The target is a YokU family protein from Bacillaceae.

Target sequence: MECLWCEEEGAETFLNTVYWELPDGSRSIELKNVPSVKCRACGVDYQEEDIIEKIETQLLLVETKQLPSSVNYEDFIKMPRCLKKNYLK

Starting binder sequence: RRLRIYEKVLSDKELKKKFVKYAKEYNGNNEILRELVEEISGDLPEEVIALLYKKVKRAKEQGIIYSSPVQLLYLAARDYDNQ

All structures and binding effects described here were inferred by computation, and none was measured.

The first round introduced Lys16→Tyr, Arg78→Leu and Asn82→Ser into the binder, and was expected to reduce affinity greatly. Lys16 and Arg78 had formed salt bridges with the target's Glu7 and Glu56, respectively, and hydrogen bonds to its backbone. The variant could not be placed reliably, so the loss of these charges was only a plausible cause.

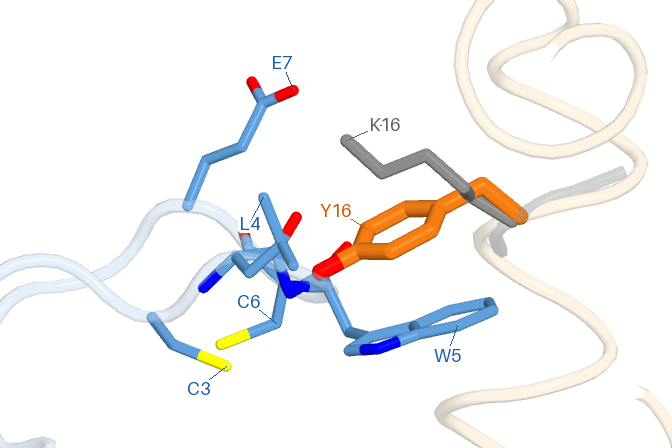
Lys16→Tyr overlaid on the earlier pose near target Leu4, Trp5 and Glu7, with the old side chain gray, the new one orange and target residues blue. Only one of the repeated predictions is pictured each time, with dashes for its possible hydrogen bonds; the text goes by what most predictions agree on, which may be fewer bonds.

Tyr6→Phe, Lys55→Gly and Arg78→Lys made the modelled interaction much weaker. Phe6 still lay against target Trp5, but Gly55 gave up a salt bridge to target Glu21. Lys78 paired with target Glu56 without reproducing arginine's hydrogen bonds to the target backbone at Glu21 and Leu22, suggesting that charge alone was insufficient.

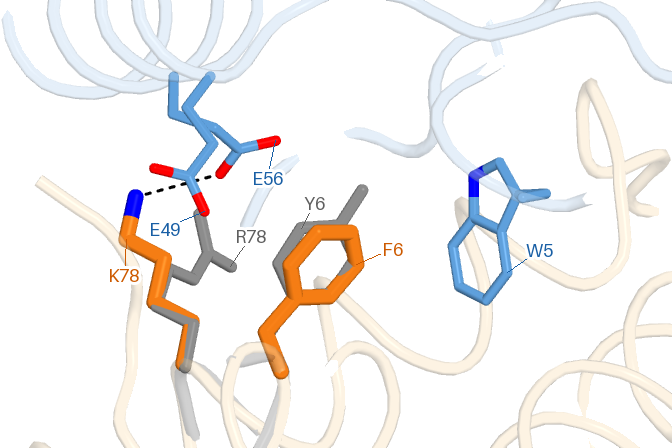
Arg78→Lys and Tyr6→Phe with target Trp5, Glu49 and Glu56, the old binder overlaid on the new pose.

With Phe19→Val, Lys24→Met and Arg78→His, the design was far less likely to bind, by the model. Val19 and Met24, in the second helix, retained contact with target Trp5 and Cys42, respectively. Histidine, shorter than arginine and mostly uncharged, only grazed target Glu56.

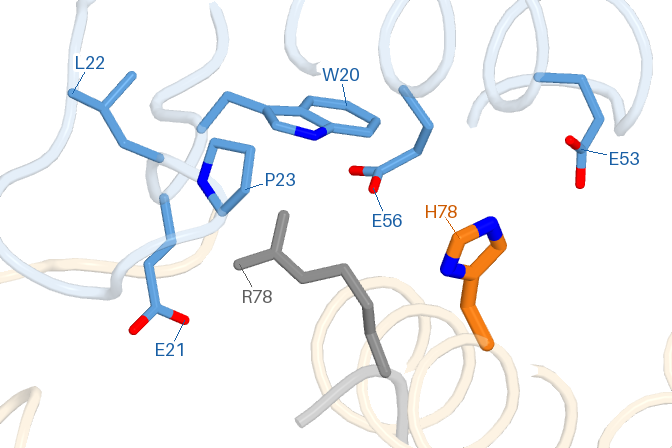
Arg78→His beside target Glu21, Leu22, Pro23 and Glu56.

Glu7→Arg and Leu75→Phe were together expected to enhance affinity greatly. In the first helix, Arg7 formed a salt bridge with target Glu49, where glutamate had made no lasting contact. In the fifth, Phe75 reached target Trp20 as well as Glu21, which leucine had already touched. Either charge pairing or wider packing could have helped, and both substitutions passed into the running best.

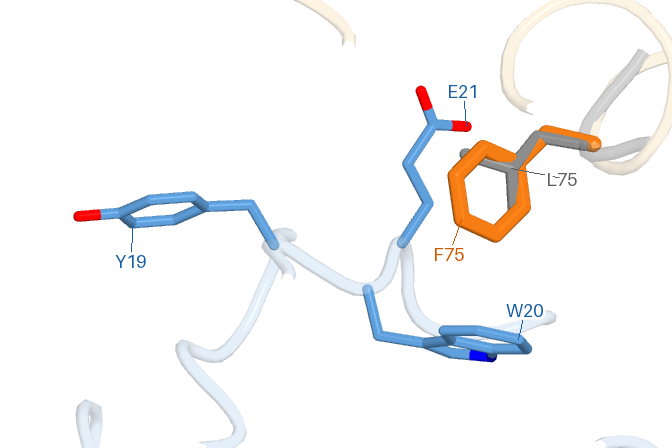
Leu75→Phe beside target Tyr19, Trp20 and Glu21.

Arg2→Ser, Val20→His and Tyr66→Arg were predicted to be strongly deleterious. Ser2 lost a salt bridge to target Glu53, and Arg66 rested on target Tyr19 instead of hydrogen bonding to Glu21. His20 kept valine's partners, target Trp5, Cys6 and Cys42, but its polar ring may have suited them poorly.

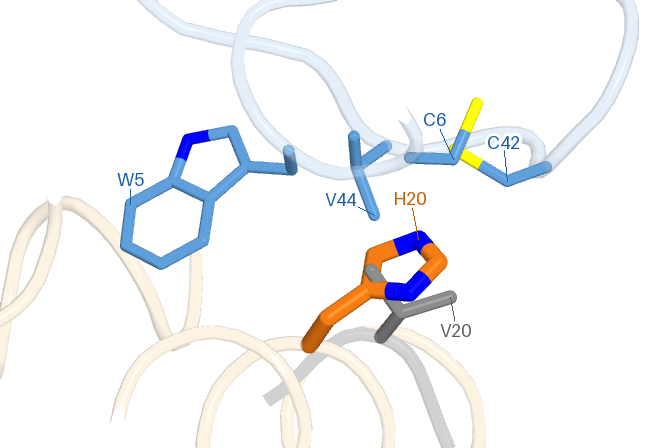
Val20→His among target Trp5, Cys6, Cys42 and Val44.

The design carrying Tyr6→Ile, Gln62→Arg and Gln71→Phe was expected to be a stronger binder. Phe71 traded a hydrogen bond to the backbone of target Tyr19 for packing against target Val18, Trp20, Asp45 and Gln47, a broad surface suited to a flat ring. Arg62 reached the target loop backbone at Gly25 and Ser26, where glutamine had been idle, while Ile6 let go of target Trp5. This became the running best, with all three substitutions added.

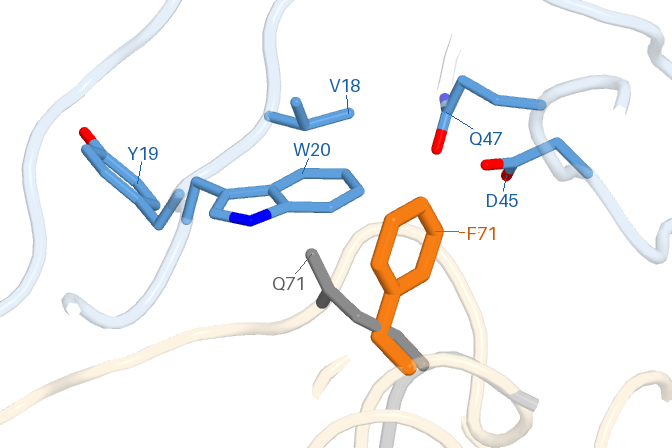
Gln71→Phe among target Val18, Trp20, Asp45 and Gln47.

Phe19→Met, Val20→Ala and Ser68→Arg left the modelled interaction far weaker. Met19 still touched target Trp5, but the small Ala20 lost target Trp5 and Cys6, probably leaving that patch underfilled. Arg68 formed a salt bridge with target Asp45 in place of serine's hydrogen bond to its backbone.

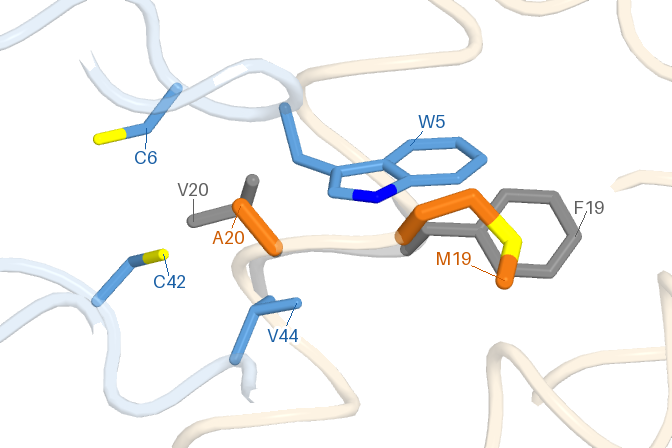
Val20→Ala and Phe19→Met beside target Trp5, Cys6 and Cys42.

Ser68→Asn with Tyr74→His was expected to reduce affinity. Asn68 kept the backbone bond to target Asp45 and added one to its side chain. His74 preserved contacts with target Trp20 and Glu56 but fell short of Ile52, so lost hydrophobic packing may have outweighed the polar gain.

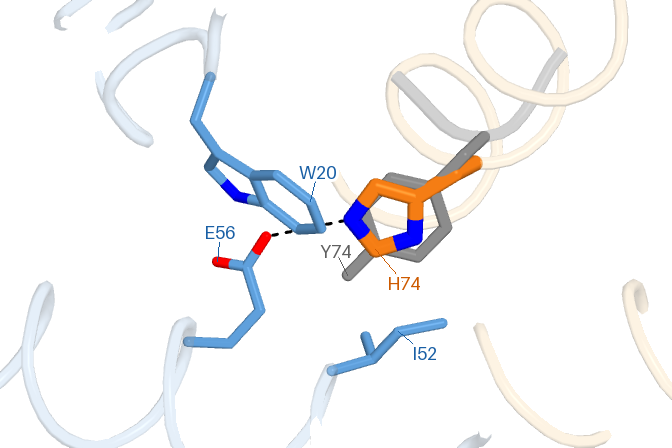
Tyr74→His near target Trp20, Ile52 and Glu56.

The next round combined Val20→Ile, Arg62→His and Phe75→Leu, and its predicted effect was strongly deleterious. Ile20 touched the same residues as valine. His62, however, no longer reached the target's Gly25 and Ser26, and Leu75 lost target Trp20. The contacts could not apportion the cost.

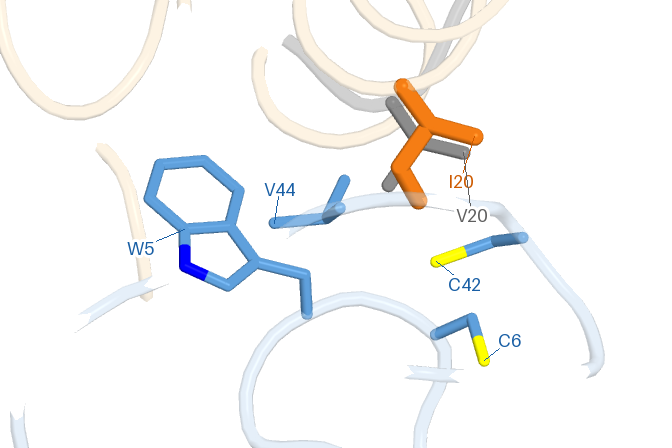
Val20→Ile among target Trp5, Cys6, Cys42 and Val44.

Leu10→Gly and Arg78→Tyr gave what was expected to be a much weaker binder. Glycine removed the first helix's leucine packing against target Leu4 and Trp5, and may also have loosened that helix. Tyr78 merely brushed target Glu56 and Leu60, abandoning arginine's backbone bonds and its salt bridges to target Glu21 and Glu56.

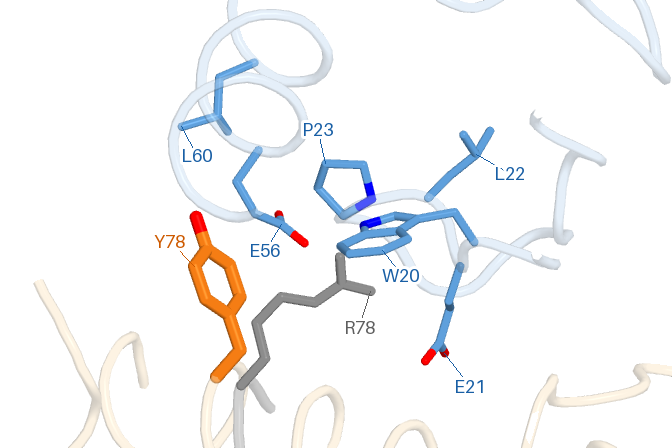
Arg78→Tyr near target Glu21, Pro23, Glu56 and Leu60.

After Lys24→Tyr, Ser67→His and Ser68→Tyr, the model found binding far less likely. Lys24 had rested on target Cys42, while the loop serines had hydrogen bonded to target Asn16 and Asp45. Bulky rings might have crowded this close approach, but no dependable pose emerged to show it.

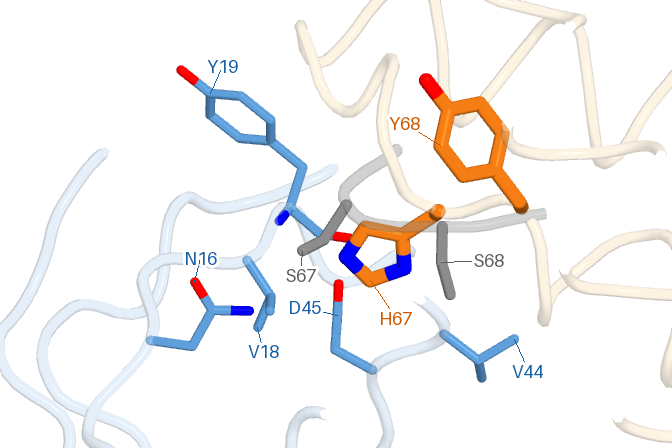
Ser67→His and Ser68→Tyr overlaid on the earlier pose near target Asn16, Val44 and Asp45.

Arg1→Gln, Asn27→Lys and Phe75→Leu were predicted to be roughly neutral, and the running best was retained. Gln1 lost a hydrogen bond from its backbone to target Glu53, and position 27 stayed clear of the target. Leu75 again lost target Trp20, while binder Arg58 and Arg62 gained salt bridges to target Glu21. Phe75 thus appeared dispensable here, perhaps because those pairings compensated.

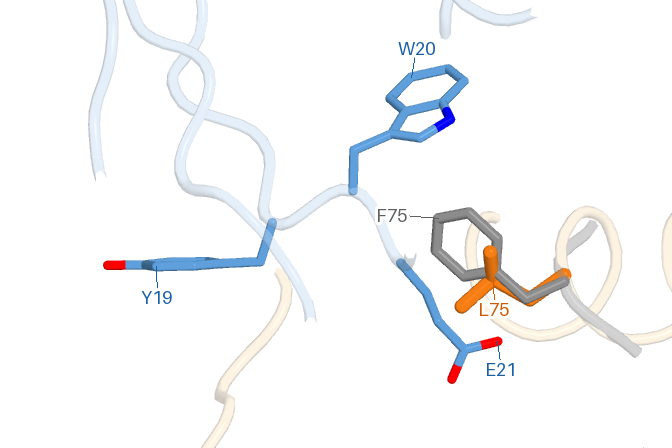
Phe75→Leu beside target Tyr19, Trp20 and Glu21.

The modelled interaction grew weaker with Arg62→Ile and Ser68→Asp. Isoleucine's side chain could not donate hydrogen bonds to target Gly25 and Ser26. Asp68 kept the backbone bond to target Asp45 but brought two negative charges together, a likely source of repulsion.

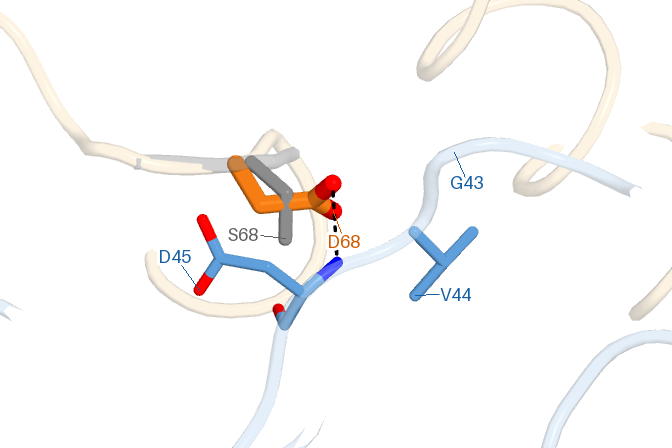
Ser68→Asp beside target Gly43, Val44 and Asp45.

Ser68→Ala and Phe75→Ala were expected to reduce affinity sharply. Without a hydroxyl, Ala68 lost its bond to target Asp45, and Ala75 lost target Trp20 and scarcely reached Glu21. Alanine may have been too small at position 75, although the loop substitution could also have been responsible.

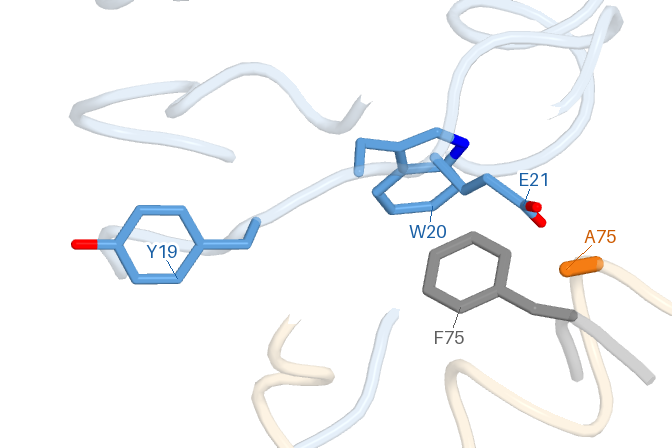
Phe75→Ala near target Tyr19, Trp20 and Glu21.

Arg2→Asn, Ala23→Leu and Asp79→Phe made binding much less likely, by the model. Phe79 removed a negative charge near target Glu21 but found no partner, and Asn2 forfeited a salt bridge to target Glu49. Leu23 packed against target Val44, which alanine had only skimmed, yet binder Val20 lost target Cys42, possibly displaced by the added bulk.

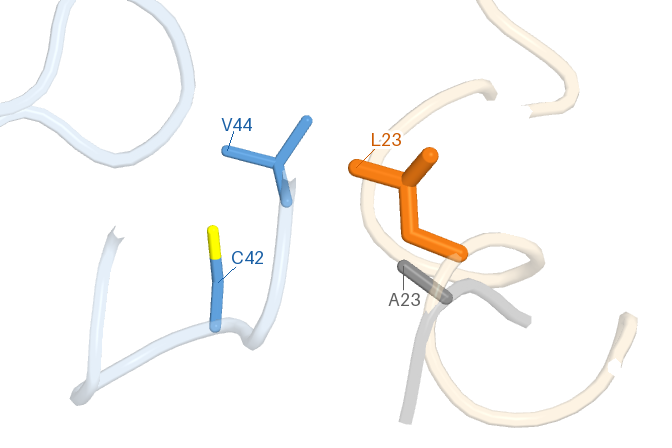
Ala23→Leu beside target Cys42 and Val44.

The reversions Phe71→Gln and Phe75→Leu were predicted to be strongly deleterious. Gln71 regained its bond to the backbone of target Tyr19, but neither position now touched target Trp20, and binder Arg62 lost its loop bonds. Since Leu75 had been tolerated in one earlier combination, the result pointed toward Phe71 as the more important ring, without isolating it.

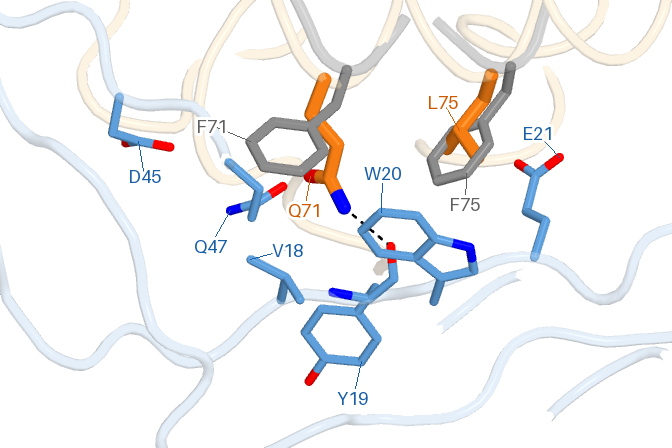
Phe71→Gln and Phe75→Leu among target Val18, Tyr19, Trp20, Glu21, Asp45 and Gln47.

With Phe19→Trp and Phe75→Trp, the design was expected to be a far weaker binder. Both tryptophans kept the old partners, target Trp5 for position 19 and target Trp20 and Glu21 for position 75. Binder Tyr74, however, lost its packing on target Trp20 and its hydrogen bond to Glu56, suggesting that larger rings disturbed the neighboring fit.

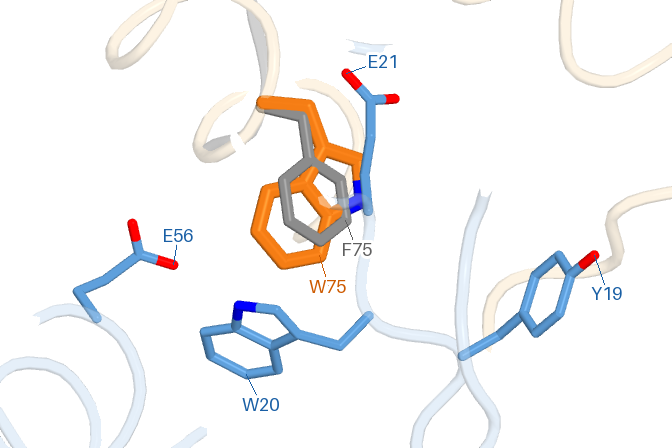
Phe75→Trp near target Trp20, Glu21 and Glu56.

Lys24→Ala and Arg78→Gln weakened the modelled interaction considerably. Ala24 no longer reached target Cys42. Gln78 kept contact with target Pro23 and the backbone of Glu21, but lost the bond to Leu22 and the salt bridges. Like every other replacement for Arg78, it could not combine positive charge with arginine's spread of hydrogen bonds, although none was tested alone.

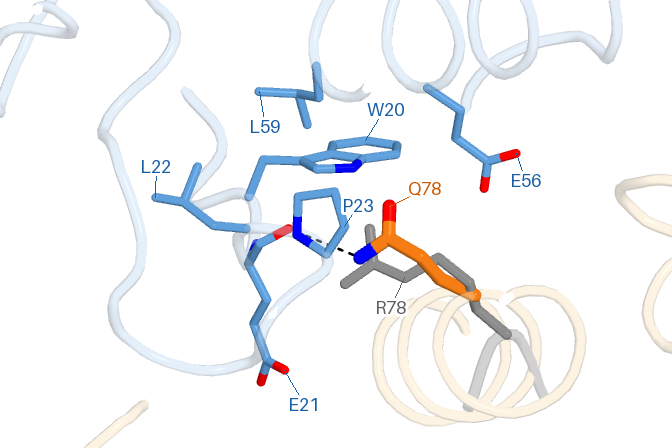
Arg78→Gln beside target Glu21, Leu22, Pro23 and Glu56.

The best design overall came from the sixth round and carried Tyr6→Ile, Glu7→Arg, Gln62→Arg, Gln71→Phe and Leu75→Phe. It had a confidently modelled interface and was expected to bind far more strongly than the starting design.

Final binder sequence: RRLRIIRKVLSDKELKKKFVKYAKEYNGNNEILRELVEEISGDLPEEVIALLYKKVKRAKERGIIYSSPVFLLYFAARDYDNQ

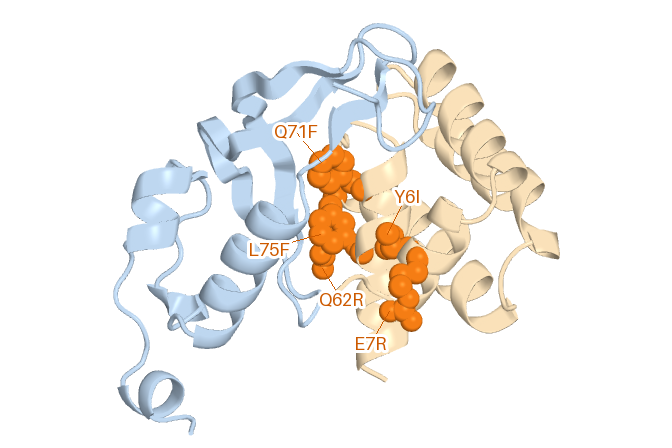
The final complex, with the target pale blue, the binder pale orange and side chains that differ from the start as orange spheres.

The predictions favored a binder that covered two hydrophobic patches, with the caveat that substitutions were always made in groups. Around target Trp20, they favored Phe71 and Tyr74, with phenylalanine or possibly leucine at binder position 75. Around target Trp5 and Cys42, they favored retaining binder Leu10, Phe19 and Val20, flanked by the long lysines at 16 and 24.

Beside these patches, the preferred chemistry was positive charge and hydrogen bonding to exposed backbone. Binder Arg78 offered both, spanning target Glu21, Leu22 and Glu56. Binder Arg62 reached the target loop at Gly25 and Ser26, Arg2 and Lys55 paired with target glutamates, and small serines at 67 and 68 fitted against target Asp45. The predictions argued against replacing Arg78, putting bulk or negative charge in the serine loop, and either stripping the packing side chains down to alanine or glycine or enlarging them to tryptophan.